Side-chain swaps in a minibinder against a bacterial GIY-YIG nuclease family protein

Target sequence: MYYIYILKSQNNPKTYVGITTNLERRIQQHNLGYHFYTKRYIPWIYIYSEEVDSRITARTREKYLKSASGRKWISEVLFN

Starting binder sequence: GKEEEEERLRKILEGKMKAFKKLAKKLKEKGKDVEDLEENMSDGYNSAEAEAKKASDKEKLKIIKEFVGFVEKLIEKLEKLEAQ

Folding the sequences together gives this model.
Amino acid sequence: MYYIYILKSQNNPKTYVGITTNLERRIQQHNLGYHFYTKRYIPWIYIYSEEVDSRITARTREKYLKSASGRKWISEVLFN
Amino acid sequence: GKEEEEERLRKILEGKMKAFKKLAKKLKEKGKDVEDLEENMSDGYNSAEAEAKKASDKEKLKIIKEFVGFVEKLIEKLEKLEAQ
Repeated sequence: MYYIYILKSQNNPKTYVGITTNLERRIQQHNLGYHFYTKRYIPWIYIYSEEVDSRITARTREKYLKSASGRKWISEVLFN
Repeated sequence: GKEEEEERLRKILEGKMKAFKKLAKKLKEKGKDVEDLEENMSDGYNSAEAEAKKASDKEKLKIIKEFVGFVEKLIEKLEKLEAQ
């Protein structure tokens, strides 16, 4: 199983879109500073996740959520 | 000069990134889950390049050196996973 997820920084107006096979492990990694970019904006929380059954589907969803349309959806749906 | 040092560092980085990709592929073929480490490599590279484009020549070298060290740590994590 693959997950697409969106993180929100609690101290910054930043979000991060990624994929993983293990949501619990992944947010711990981000908050421990294991990621080159996200380490700057700790702490992070999940504001969205969805499960899919293939890596290809997960990458397609990730690409959409990183696009201008996806950022608009995040702003209007998740932060409304 | 700074241009020669940048070229040297980028060749080192290229070599380490290739080593990472090769080991990650090997571990995937053995059924190991390397997804988070591959994501760290890809997003780390994009972030480091974006920051380097905005930086002075001196700060650019510092960023590239930092990312080389980050890639080395990613390779170490793959090696630990391989040993399990």

All structures and binding outcomes described here were computed, not measured.

Round 1. Alanine in place of Gly44 and lysine in place of Glu51, both in the binder's second helix, reduced predicted binding. Gly44 had grazed target Phe36, and Glu51 had formed a salt bridge with target Arg40. The variant had no reliable bound position. Crowding by the added methyl group or repulsion between lysine and arginine could have been responsible.

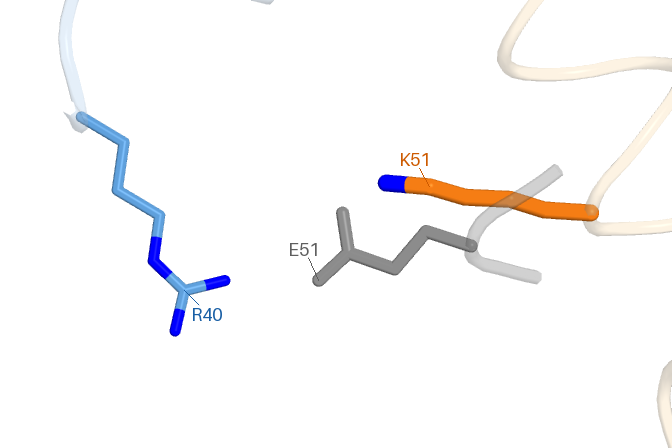
Lysine in place of Glu51 near target Arg40, with the old side chain gray, the new one orange and target residues blue. Here and below, any dashes link polar atoms that lie close in one sampled model; the description keeps to bonds found in a majority of the models.

Round 2. Methionine in place of binder Glu51 left predicted binding essentially unchanged. The uncharged side chain lay against target Arg40 where the salt bridge had been, suggesting that the charge pair was replaceable. The starting design remained the parent.

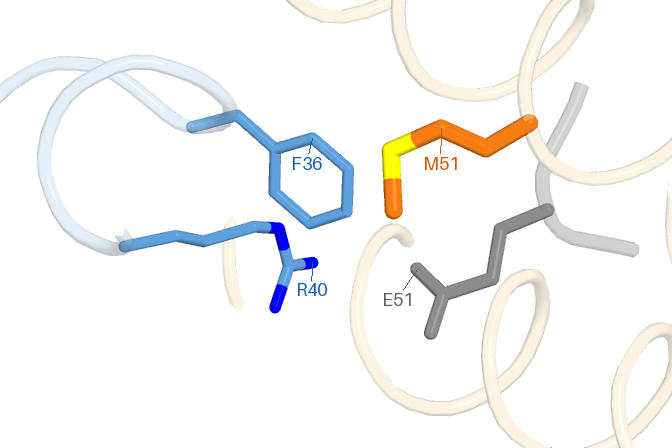
Methionine in place of Glu51, with target Phe36 and Arg40.

Round 3. Asparagine in place of Asp36 and tryptophan in place of Glu39, both in the binder's second helix, were predicted to be damaging. Asp36 had paired with target Arg25 and hydrogen-bonded to Thr20 and Gln29. Glu39 had paired with target Arg59, while lying close to the like-charged Glu62. The variant lacked both negative charges and could not be placed with confidence, but neither swap could be blamed individually.

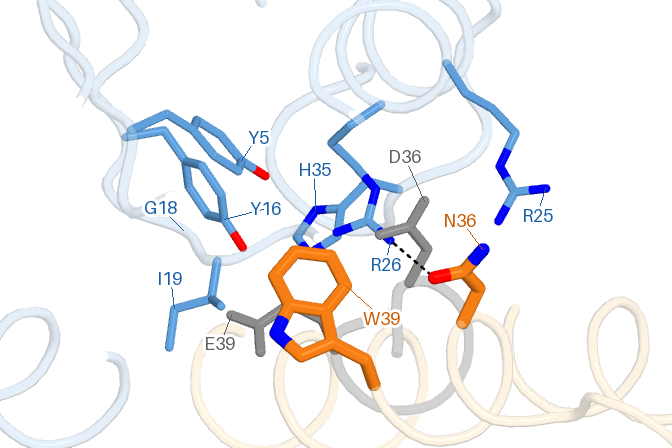
Tryptophan in place of Glu39 and asparagine in place of Asp36, with target residues including Arg25, Arg26 and His35.

Round 4. With threonine in place of Asn40 and tyrosine in place of Gly44 in the binder's second helix, predicted affinity fell. Asn40 had hydrogen-bonded to target Arg26. No dependable complex emerged, perhaps because the shorter threonine could not keep that bond or because tyrosine crowded target Phe36.

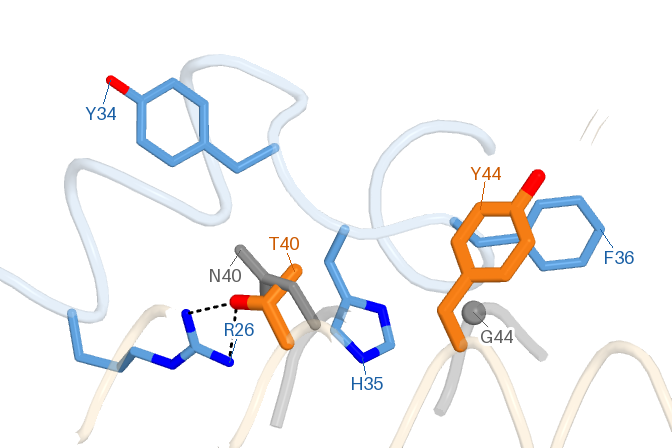
Threonine in place of Asn40 and tyrosine in place of Gly44, with target Arg26, Tyr34, His35 and Phe36.

Round 5. Lysine in place of Phe67, in the binder's third helix, reduced predicted binding. The original ring had rested against Phe36 in a target loop, and the variant's position on the target was uncertain. A flexible, charged side chain was probably a poor substitute in this aromatic contact.

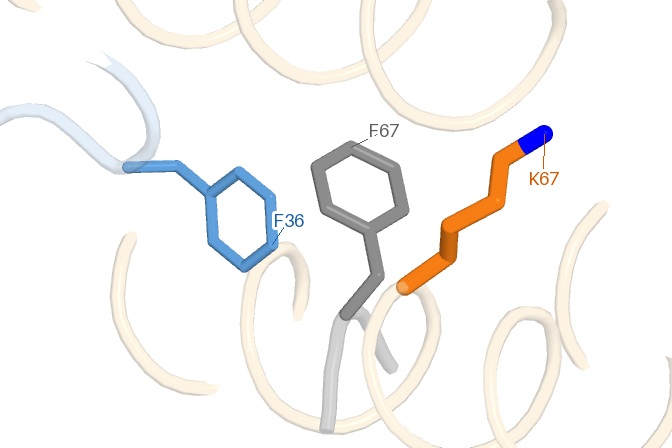
Lysine in place of Phe67, with target Phe36.

Round 6. Serine in place of binder Gly44, together with tyrosine in place of Glu51, was predicted to be damaging. No convincing bound arrangement was found. Because the salt bridge to target Arg40 had been replaceable in round 2, suspicion fell on the added side chain beside target Phe36, although tyrosine's bulk could also have interfered.

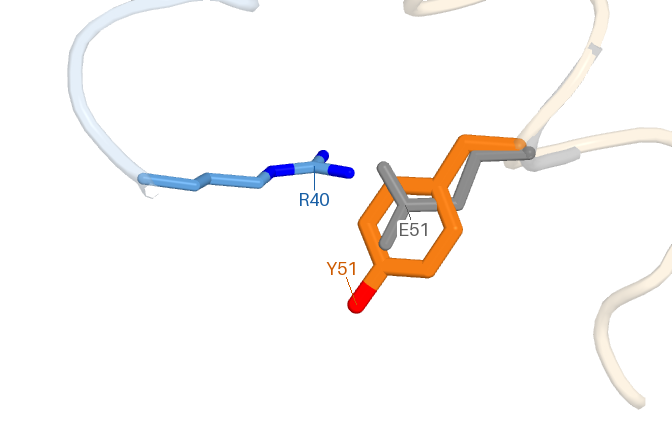
Tyrosine in place of Glu51, laid onto the parent's pose, with target Arg40.

Round 7. Proline in place of binder Asp36 lowered predicted affinity. The variant had no well-defined position on the target. Proline could supply neither the salt bridge to target Arg25 nor the side-chain hydrogen bonds to Thr20 and Gln29, and it may also have distorted the second helix.

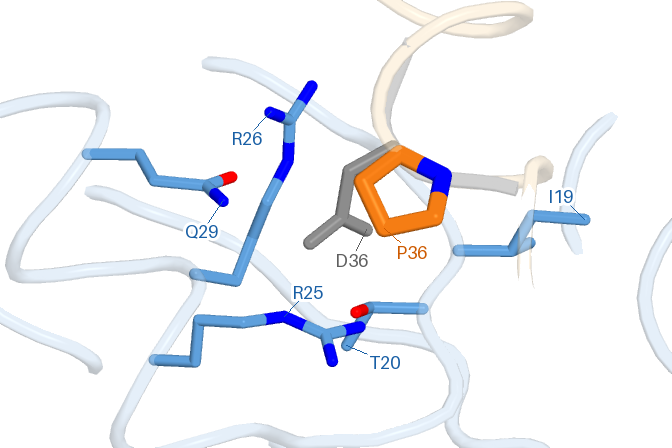
Proline in place of Asp36, laid onto the parent's pose, with target Ile19, Thr20, Arg25, Arg26 and Gln29.

Round 8. Serine in place of binder Glu51 was predicted to be tolerated. The short side chain only brushed target Arg40, so neither charge pairing nor close packing appeared necessary there. The parent was kept.

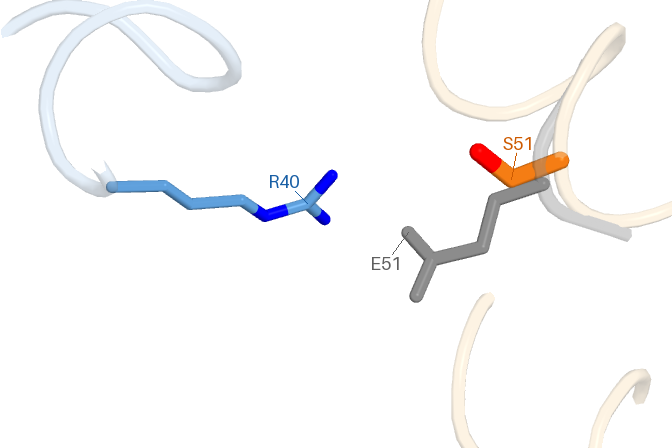
Serine in place of Glu51, with target Arg40.

Round 9. With isoleucine in place of Glu66, in the binder's third helix, predicted binding was about the same. Isoleucine retained the contact with target Phe36 but gave up the salt bridge to Lys39. Either that bridge mattered little or nonpolar packing made up for it. The swap was not carried forward.

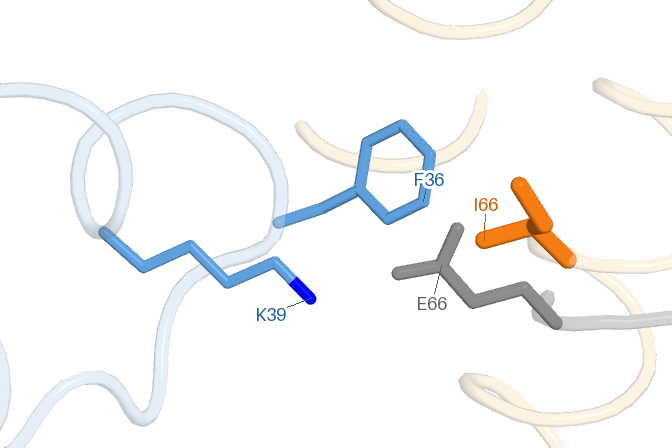
Isoleucine in place of Glu66, with target Phe36 and Lys39.

Round 10. Tryptophan in place of binder Gly44 reduced predicted binding. As with alanine, serine and tyrosine here, no reliable complex was obtained, but this time no second swap was involved. Glycine's lack of a side chain probably let the helix lie close to target Phe36.

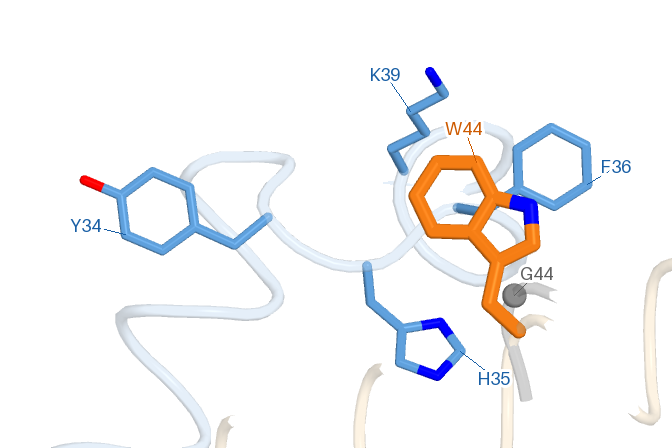
Tryptophan in place of Gly44, with target Tyr34, His35, Phe36 and Lys39.

Round 11. Methionine in place of binder Phe67 was predicted to be damaging. Although methionine is nonpolar, it left the binder's placement as uncertain as lysine had. Packing against target Phe36 therefore seemed to depend on the ring's size and shape as well as its hydrophobicity.

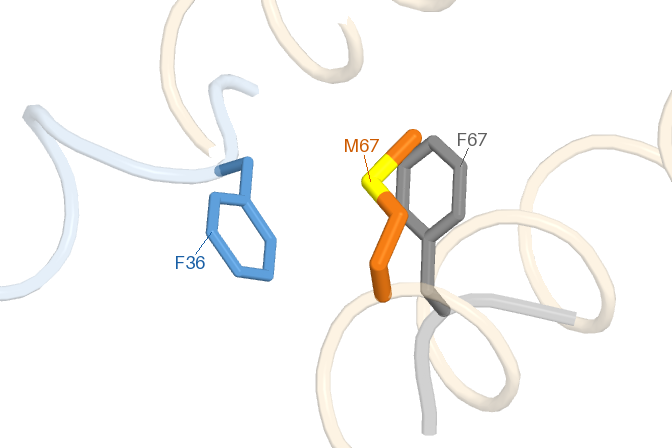
Methionine in place of Phe67, with target Phe36.

Round 12. Isoleucine in place of binder Asn40 greatly improved predicted binding. The hydrogen bond to target Arg26 gave way to packing against the loop residues Tyr34 and His35, whose rings plausibly suited a branched, nonpolar neighbour. Elsewhere, binder Asp33 lost its salt bridge to target Arg25, Asp36 its hydrogen bond to Thr20, and Asp43 its salt bridge to Lys66. The new packing apparently outweighed these losses, and the variant became the parent.

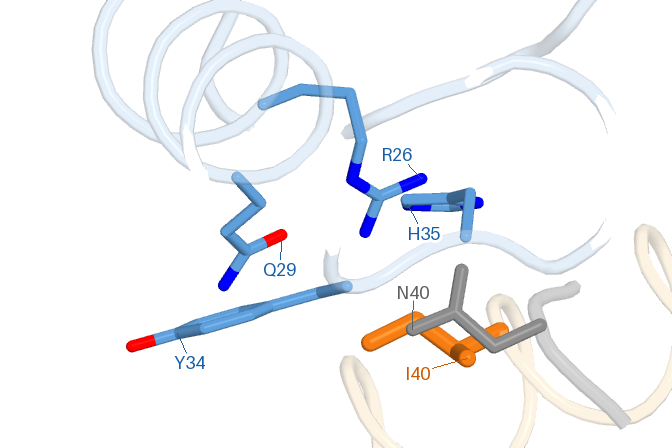
Isoleucine in place of Asn40, with target Arg26, Gln29, Tyr34 and His35.

Round 13. With arginine in place of Glu35 and tyrosine in place of Asp43, both in the binder's second helix, predicted affinity fell sharply. In the parent, Glu35 only skimmed target Thr21, whereas Asp43 hydrogen-bonded to target Tyr16 and lay against it and His35. The variant could not be confidently positioned. Tyrosine may have been too large for that site, or arginine unwelcome on a positively charged surface.

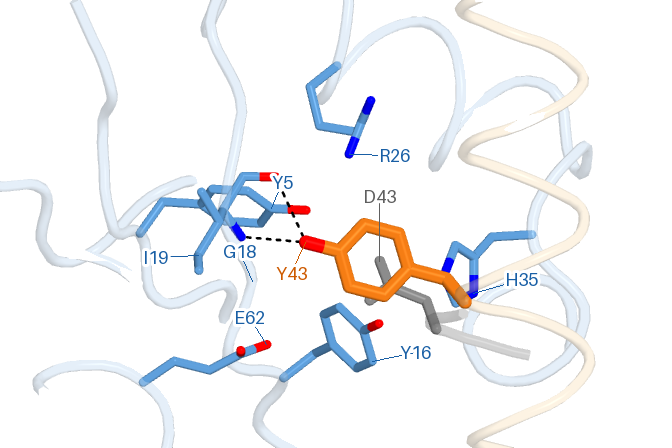
Tyrosine in place of Asp43, with target residues including Tyr16, His35 and Glu62.

Round 14. Proline in place of binder Asp36 and serine in place of Ile40 were predicted to be highly damaging. The parent's Asp36 paired with target Arg25 and Arg26 and hydrogen-bonded to Gln29, while Ile40 lay against Tyr34 and His35. No trustworthy complex was produced. Proline had already been unfavorable alone, and the small, polar serine probably gave up the ring packing as well.

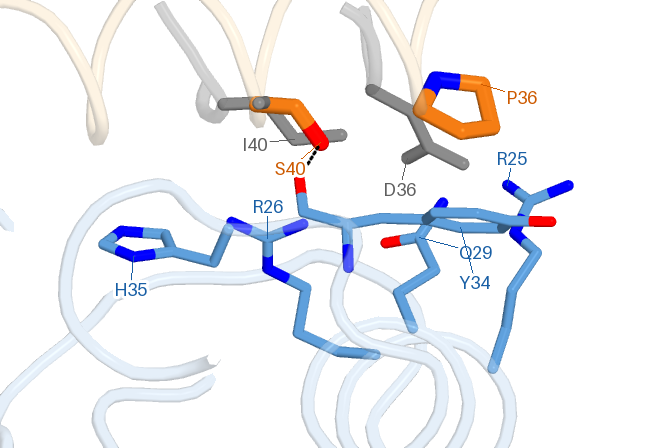
Proline in place of Asp36 and serine in place of Ile40, with target Arg25, Arg26, Gln29, Tyr34 and His35.

Round 15. Phenylalanine in place of binder Ile40, combined with leucine in place of Phe67, greatly reduced predicted binding. Phe40 still met target Tyr34 and His35 and also reached Arg26 and Gln29, but Leu67 made no lasting contact with the target. Binder Phe70 lost touch with target Phe36, Glu51 with Arg40, and Asp36 lost its hydrogen bond to Gln29. New hydrogen bonds from binder Glu35 to target Tyr2 and from Asp36 to Thr20 did not compensate. Losing the ring at position 67 was a likely cause, given rounds 5 and 11, though the bulkier Phe40 may have contributed.

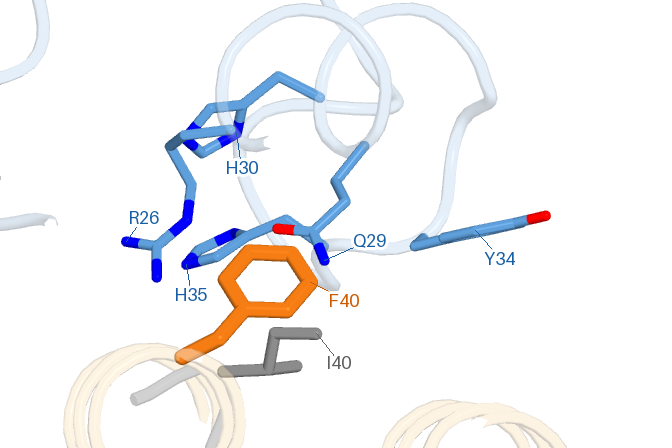
Phenylalanine in place of Ile40, with target Arg26, Gln29, His30, Tyr34 and His35.

Round 16. With tryptophan in place of Glu39 in the binder's second helix and histidine in place of Phe70 in its third, predicted affinity rose substantially. Glu39 had touched target Arg26 and paired with Arg59. Trp39 instead nestled against target Gly18, Ile19, Arg26, His30 and His35 and hydrogen-bonded to Glu62. His70 kept the former ring's packing on target His35 and Phe36 and added hydrogen bonds to the backbone of Tyr34 and Phe36. Binder Leu37 gained contact with target Tyr34, Ile40 shifted from His35 to Gln29, and Asp43 regained its salt bridge to Lys66.

Both new rings combined packing with hydrogen bonding, which may explain the gain, but their shares were not separated. The different result for Trp39 in round 3 could reflect the accompanying Asn36 or the absence of Ile40 and His70. Both swaps were retained.

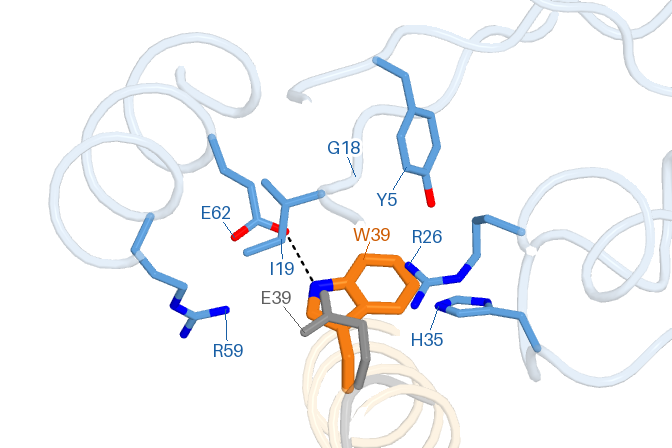
Tryptophan in place of Glu39, with target residues including Gly18, Ile19, Arg26, His35, Arg59 and Glu62.

The best design overall carried Trp39, Ile40 and His70. Its modelled interface was confident, and its predicted binding was far stronger than that of the starting design.

Final binder sequence: GKEEEEERLRKILEGKMKAFKKLAKKLKEKGKDVEDLEWIMSDGYNSAEAEAKKASDKEKLKIIKEFVGHVEKLIEKLEKLEAQ

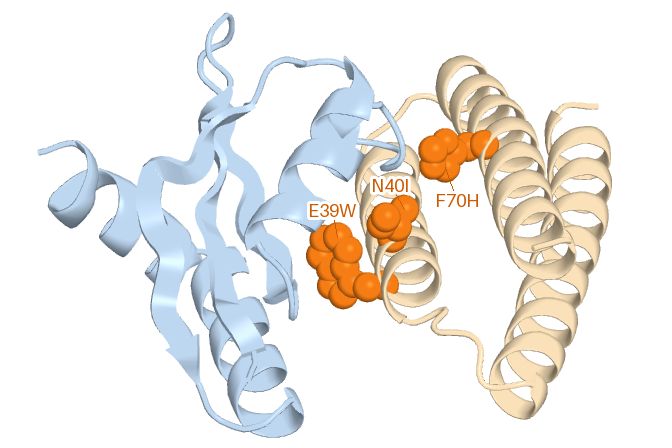
The final complex, with the target pale blue, the binder pale orange and side chains that differ from the start as orange spheres.

The predictions favored a binder that packed closely around the target's Tyr34, His35 and Phe36 loop. This meant a branched, nonpolar isoleucine at binder position 40, phenylalanine at 67 against target Phe36, and glycine at 44, apparently to leave room. They also favored the combination of tryptophan at 39, reaching target Ile19 and Glu62, and histidine at 70, bonding to the loop backbone. Aspartates at binder 36, facing target Arg25 and Arg26, and at 43, facing Tyr16 and Lys66, appeared worth keeping, although the evidence came from proline or paired swaps.

The salt bridges from binder positions 51 and 66 seemed optional in the starting design, where methionine or serine at 51 and isoleucine at 66 were predicted to be tolerated. The predictions argued against proline at 36, nonaromatic side chains at 67, and bulk at 44, where even small additions appeared only in variants with reduced predicted binding.